# Nanobody substitutions against Thiamine S protein

The target is Thiamine S protein from Desulfovibrionaceae.

Target sequence: MSQSVAVTVRALATLARHAPPDGRLVLPAGATAGDAAALLGLDWAAIGTVLVDGRPADQNTRLGPGDTVSFVPPITGG

Starting nanobody, numbered sequentially along the chain: DVQLVESGGGLVQPGGSLRLSCAASESFFRGYTVAWYRQGPGEQRELVAVINTKGKAVYADSVKGRFTISRDNAKNMVYLLMSNLRPEDTAVYYCNREDDTPWGQGTQVTVSS

A model of the two together, with the target as the first chain:
């Protein structure tokens, strides 16, 4: 089955300007969290944490339809 | 109204190449991620390639290494170079932005021996 992957994107705090206005991103089948970040203009090295459906993920984590992908900036309070 | 015109399709043998073009009126693509989709007989429309405003591209697994999306913002054009074509690539190919804009008529690609 060769379907597109529609995901919900959350980009927190300093990353929020990269999120789609409606929170929706459609990706080709087989796309990863790294692919999503690249399309949104996020530098993976500058992201602190990535969650896919609330679980920690890396740039190679494949996305499924209906997943929520959250991009969380590094902790900088200190 | 914005009109999208896909072109460059045709009948090609397996292993062949085609270059699809997508023209739009005005500055339709400027500032937007642009994508190529395809719809084979009896299938749902599939997203095959996307390219963002800075030229970063992502491809479906089914076409990685064979298809290349590119854009020319000065000419308001988007392209899909397809190489090593297979019968399963047979479809009507459409370009669009990532938002809810009307679809063009598409361009037919048929890969058959």
């Amino acid at each position: 089955m060769s379907q597109s992957v529609a995901v919900t994107v959350r980009a927190l705090a300093t990353l929020a300007r990269h999120a789609p206005p409606d929170g929706r991103l459609v990706l080709p089948a087989g796309a990863t969290a790294g692919d999503a970040a690249a399309l949104l203009g996020l530098d993976w090295a500058a992201i602190g944490t990535v969650l896919v459906d609330g679980r920690p993920a890396d740039q190679n984590t494949r996305l499924g339809p209906g997943d929520t992908v959250s991009f969380v900036p590094p902790i900088t309070g200190g | 109204d914005v009109q999208l015109v896909e072109s460059g399709g045709g009948l090609v043998q397996p292993g062949g190449s085609l270059r699809l073009s997508c023209a739009a009126s005005e500055s339709f693509f400027r500032g937007y991620t642009v994508a190529w989709y395809r719809q084979g007989p009896g299938e749902q429309r599939e997203l095959v390639a996307v390219i963002n405003t800075k030229g970063k591209a992502v491809y479906a697994d089914s076409v990685k290494g064979r298809f290349t999306i590119s854009r020319d913002n000065a000419k308001n054009m988007v392209y899909l170079l397809m190489s090593n074509l297979r019968p399963e690539d047979t479809a009507v190919y459409y370009c669009n932005r990532e938002d809810d804009t009307p679809w063009g008529q598409g361009t037919q690609v048929t890969v058959s021996s």

All structures and effects described here come from computational prediction, and none has been measured.

## 1. Positions 52 and 58

With N to F at position 52 and V to L at position 58, predicted binding is far weaker than for the baseline, our starting nanobody. Both positions lie in CDR2. N52 hydrogen-bonds to the backbone of target A38 and L39 and rests against L39, while V58 sits against target P28, D35 and L39. Phenylalanine has no side-chain group for those hydrogen bonds, and leucine reaches farther than valine. The variant cannot be placed reliably on the target, and either change could be responsible.

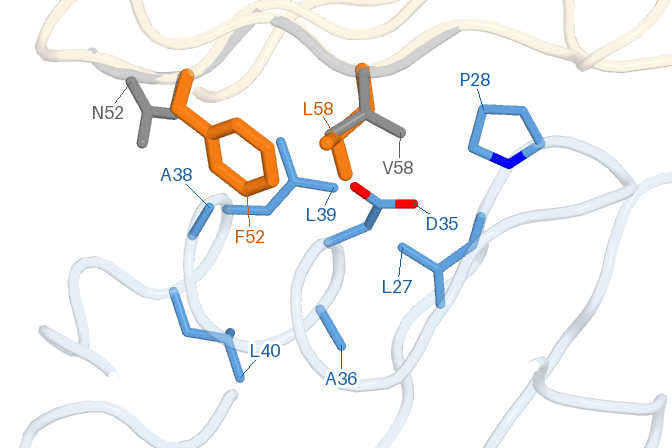
N to F at 52 and V to L at 58, overlaid on the earlier pose near target P28, D35, A38 and L39, with old side chains gray, new ones orange and target residues blue. These views use one predicted model apiece and draw its polar contacts as dashes; the discussion ignores those that don't recur across predictions.

## 2. Positions 58 and 59

Next come V to Q at position 58 and Y to G at position 59. Predicted affinity falls sharply, and no convincing complex emerges. Glutamine puts a polar amide where valine meets target P28 and L39. Y59 only grazes P28, but replacing it with glycine could loosen the end of CDR2. We cannot separate these effects.

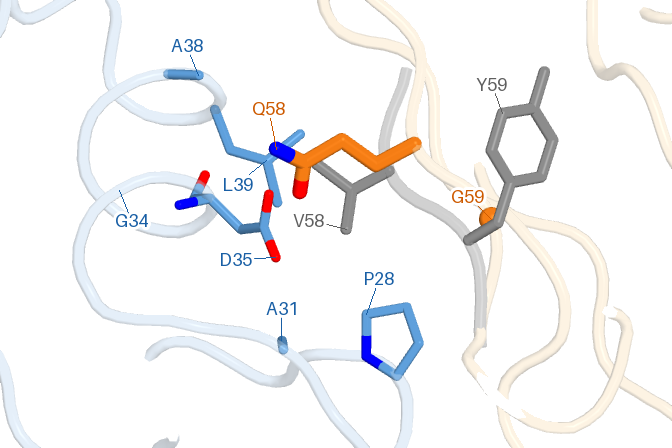
V to Q at 58 and Y to G at 59, overlaid on the earlier pose near target P28, D35 and L39.

## 3. Position 52

For this nanobody, N to R at position 52 is predicted to hinder binding severely. The docking becomes uncertain. Arginine can donate hydrogen bonds, but from the end of a long, charged arm, so it probably cannot meet the backbone of target A38 and L39 where the short asparagine does.

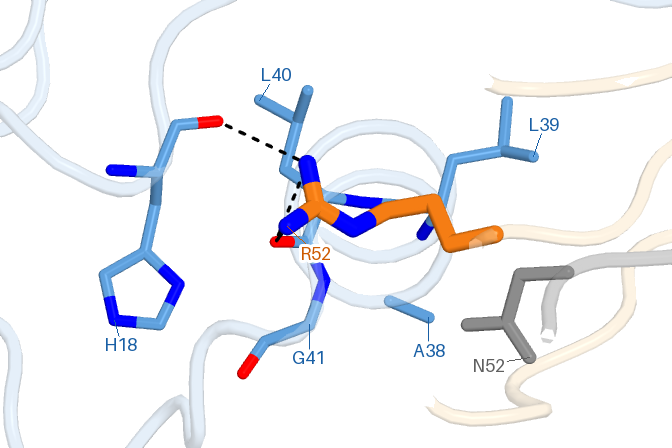
N to R at 52, with target A38, L39, L40 and G41.

## 4. Position 58

Honestly, V to Y at position 58 looks like a big step backward in the prediction, which finds no dependable binding mode. Valine lies between target P28 and the helix carrying D35 and L39. I suspect that space is too tight for an aromatic ring.

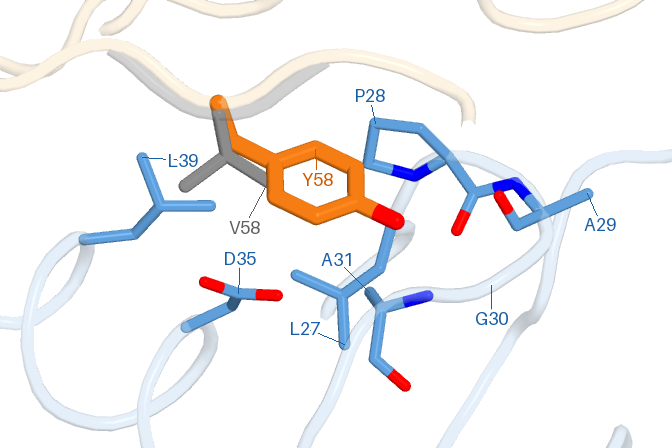
V to Y at 58, overlaid on the earlier pose near target P28, D35 and L39.

## 5. Position 52

With N to F at position 52 on its own, modelled binding is much weaker than for the baseline. The complex is again poorly defined, so this substitution is enough to reproduce the loss in variant 1, and leucine at 58 remains unjudged. A hydrophobic ring might seem a good neighbor for target L39, but it apparently cannot make up for the hydrogen bonds to the backbone.

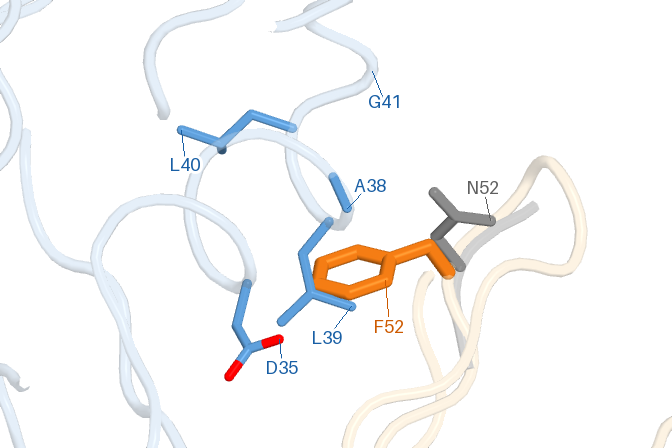
N to F at 52, overlaid on the earlier pose near target A38, L39 and G41.

## 6. Position 58

This variant carries V to G at position 58. Expected affinity drops steeply, and the nanobody has no settled placement. Glycine removes the carbons that touch target P28, D35 and L39, and makes the backbone more flexible. Taken with tyrosine, this suggests a site that needs filling but has little spare room.

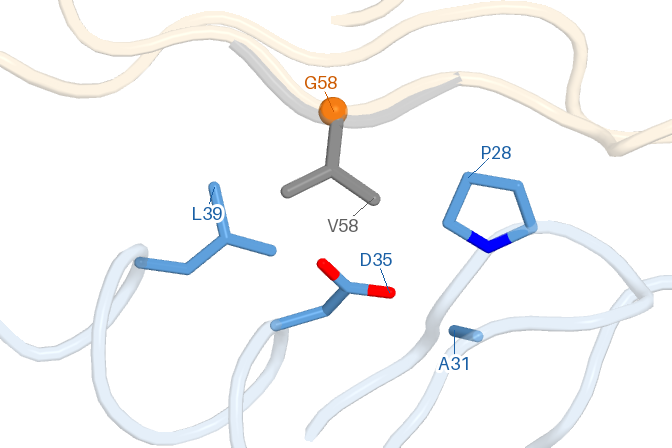
V to G at 58, overlaid on the earlier pose near target P28, D35 and L39.

## 7. Position 50

Changing V to K at position 50 is computed to harm binding badly. V50, in CDR2, lies against target P28 and L39, both nonpolar. Lysine would bring extra length and a charge that is costly to bury there, which may be why no credible arrangement is found.

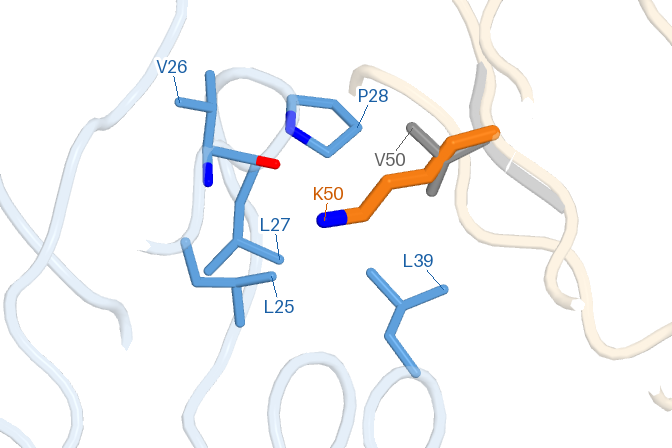
V to K at 50, overlaid on the earlier pose near target P28 and L39.

## 8. Position 58

The V to R variant at position 58 looks like a major setback for predicted binding. Although target D35 is a possible salt-bridge partner, the prediction gives no trustworthy complex. Valine's compact fit against P28 and L39 seems to matter more than a complementary charge.

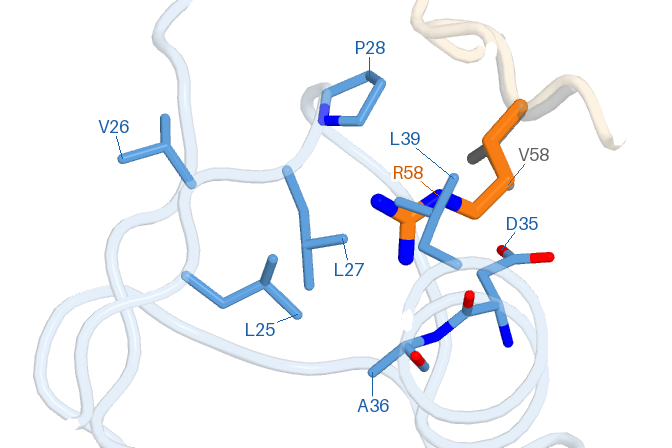
V to R at 58, overlaid on the earlier pose near target P28, D35 and L39.

## 9. Position 98

With E to L at position 98, predicted binding is stronger than for the baseline. In CDR3, E98 only brushes target L25, whereas leucine settles against V26 on the same strand. The likely benefit is that a charged group with little to do gives way to a hydrocarbon that covers a nonpolar side chain. L98 joins the baseline.

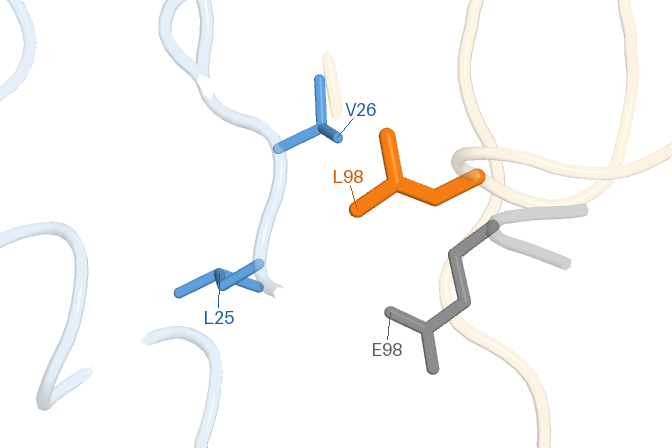
E to L at 98, with target L25 and V26.

## 10. Position 50

Here the substitution is V to T at position 50. Modelled affinity worsens greatly, and the docking is unresolved. Threonine is nearly the same shape as valine, with a hydroxyl in place of a methyl, so crowding is an unlikely cause. Together with lysine, it suggests that the surface formed by target P28 and L39 tolerates polarity poorly at this spot.

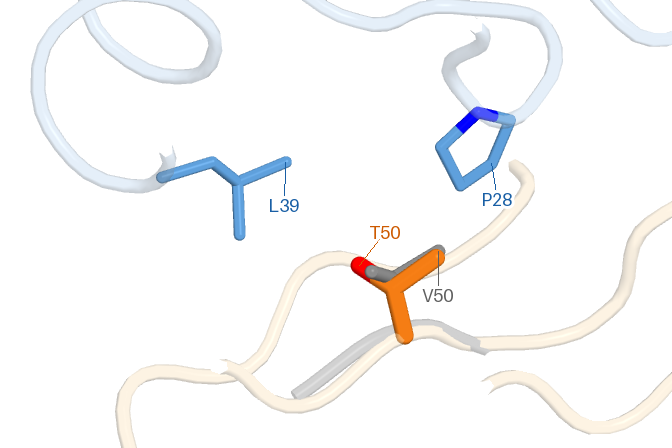
V to T at 50, overlaid on the earlier pose near target P28 and L39.

## 11. Position 34

For this nanobody, V to A at position 34 helps predicted binding. Neither side chain at this CDR1 position makes a persistent contact with the target, so the contacts do not explain the gain. A smaller residue might let the neighboring loops settle differently, but that is conjecture. The baseline now carries A34 and L98.

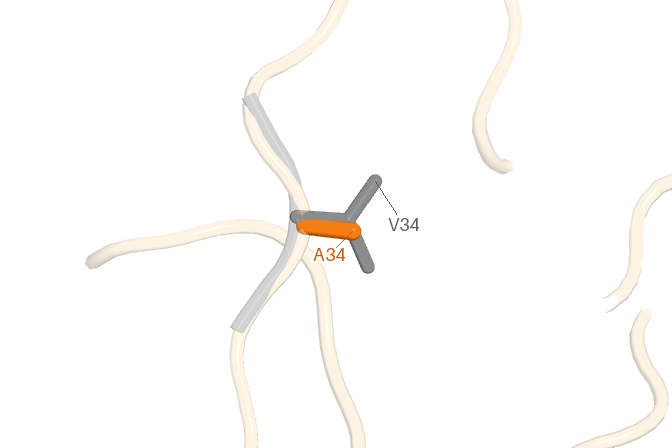
V to A at 34, with no target residue close enough to be drawn.

## 12. Position 52

Frankly, N to Q at position 52 looks like a large step backward in the model. Glutamine keeps the amide and adds just one methylene, yet the complex can no longer be placed with confidence. As with arginine and phenylalanine, the simplest reading is that bonding to the backbone of target A38 and L39 takes a polar group at just the reach of asparagine.

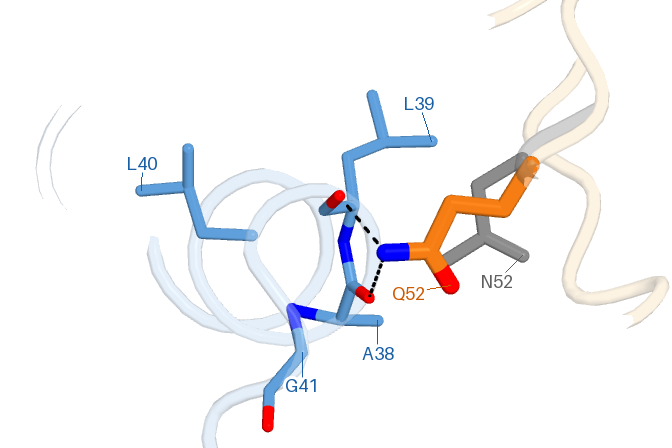
N to Q at 52, with target A38, L39, L40 and G41.

## 13. Positions 33 and 59

With T to I at position 33 and Y to L at position 59, computed binding is stronger than for the baseline. In CDR1, T33 has no lasting contact, while isoleucine leans on target L39. L59, like the tyrosine before it, only skims target P28 and A29. Elsewhere, nanobody K56 loses its contact with target A38. The added nonpolar cover on L39 is a plausible source of the gain, but neither substitution is tested alone. Both enter the baseline.

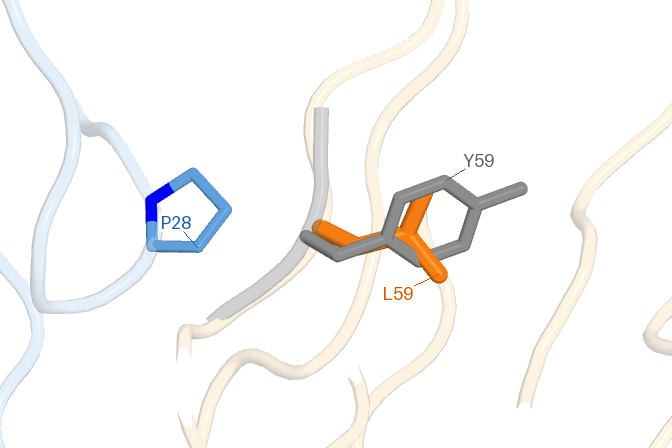
Y to L at 59, with target P28.

## 14. Positions 33 and 98

This variant combines I back to T at position 33 with L to F at position 98. Predicted affinity is much reduced. T33 gives up the contact with target L39, and F98 makes only glancing contact with target V26, where leucine sits snugly. Nanobody D99 also loses its salt bridge to target R24 and its contact with V26, although nanobody V58 regains L39. The ring may unsettle CDR3, but the reversion could share the blame.

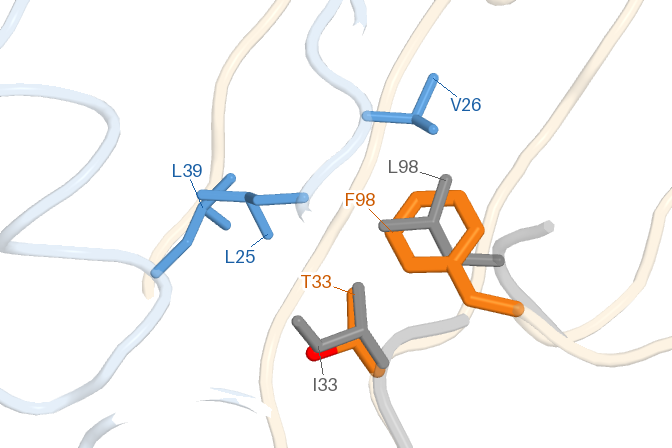
I to T at 33 and L to F at 98, with target L25, V26 and L39.

## 15. Position 99

Changing D to R at position 99 is predicted to be roughly neutral for binding. In CDR3, aspartate forms a salt bridge with target R24 and touches V26. Arginine keeps the V26 contact, pairs with target D22 instead, and hydrogen-bonds to the backbone of R24. With both charges on offer here, the new interactions apparently just replace the old. The baseline keeps D99.

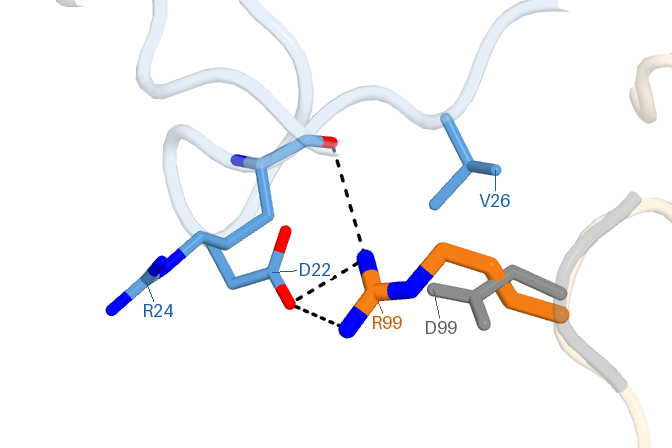
D to R at 99, with target D22, R24 and V26.

## 16. Positions 50 and 98

The variant with V to R at position 50 and L to Y at position 98 looks far worse in the prediction, and has no well-defined docking. Arginine brings charge to target P28 and L39, much as lysine does, while tyrosine puts a bulky ring where leucine meets target V26. Either could do the damage.

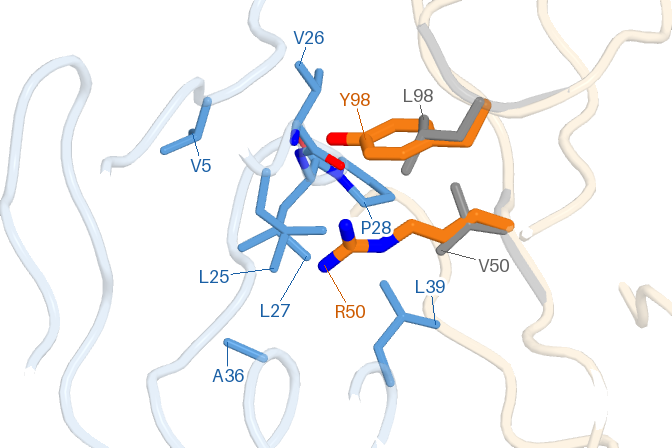
V to R at 50 and L to Y at 98, overlaid on the earlier pose near target V26, P28 and L39.

## 17. Position 98

With L to W at position 98, expected binding is far weaker than for the baseline. Tryptophan actually touches more of the target, lying along R24, L25 and V26 and hydrogen-bonding to the V26 backbone. Meanwhile nanobody I33 loses target L39 and nanobody V58 picks it up. That exchange hints that the large ring shifts the nanobody's seating, though the contacts alone do not account for so large a loss.

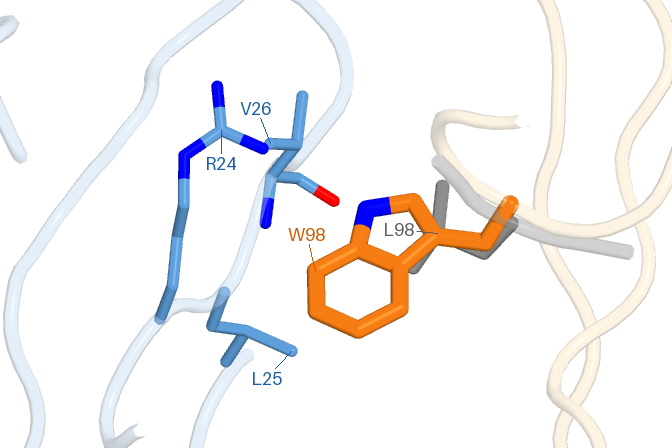
L to W at 98, with target R24, L25 and V26.

## What the predictions favor

The best design is variant 13, which carries T to I at 33, V to A at 34, Y to L at 59 and E to L at 98. Its interface is confidently modelled, and its predicted binding is far stronger than that of the starting nanobody.

Final sequence: DVQLVESGGGLVQPGGSLRLSCAASESFFRGYIAAWYRQGPGEQRELVAVINTKGKAVLADSVKGRFTISRDNAKNMVYLLMSNLRPEDTAVYYCNRLDDTPWGQGTQVTVSS

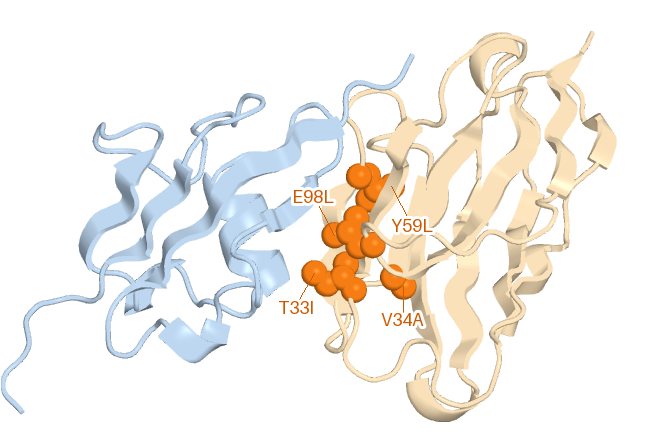
The final complex, with the target pale blue, the nanobody pale orange and the side chains that differ from the start as orange spheres.

The predictions favor compact nonpolar side chains over target V26, P28 and L39. On the nanobody, that means valine at 50 against P28 and L39, valine at 58 against P28 and D35, and leucine at 98 against V26. Isoleucine at 33 adds cover on L39, though its benefit is seen only together with L59. Alanine is preferred to valine at 34 without steadily touching the target.

Polar contacts border this patch. Position 52 favors asparagine, for its hydrogen bonds to the backbone of target A38 and L39, while position 99 accepts either aspartate or arginine, each finding an opposite charge. In the nanobody framework, L47 lies against target S4 and V26 through P28, and D61 makes a backbone hydrogen bond with target A29 and a salt bridge with R62. Neither is varied here, so their tolerance is unknown.

The predictions argue against polarity or charge at 50, even threonine, against longer or aromatic replacements at 52, and against glycine or large side chains at 58. Aromatic rings at 98 also look unfavorable, although only tryptophan is tested alone. On this target, a close fit appears to count for more than a larger side chain with more contacts.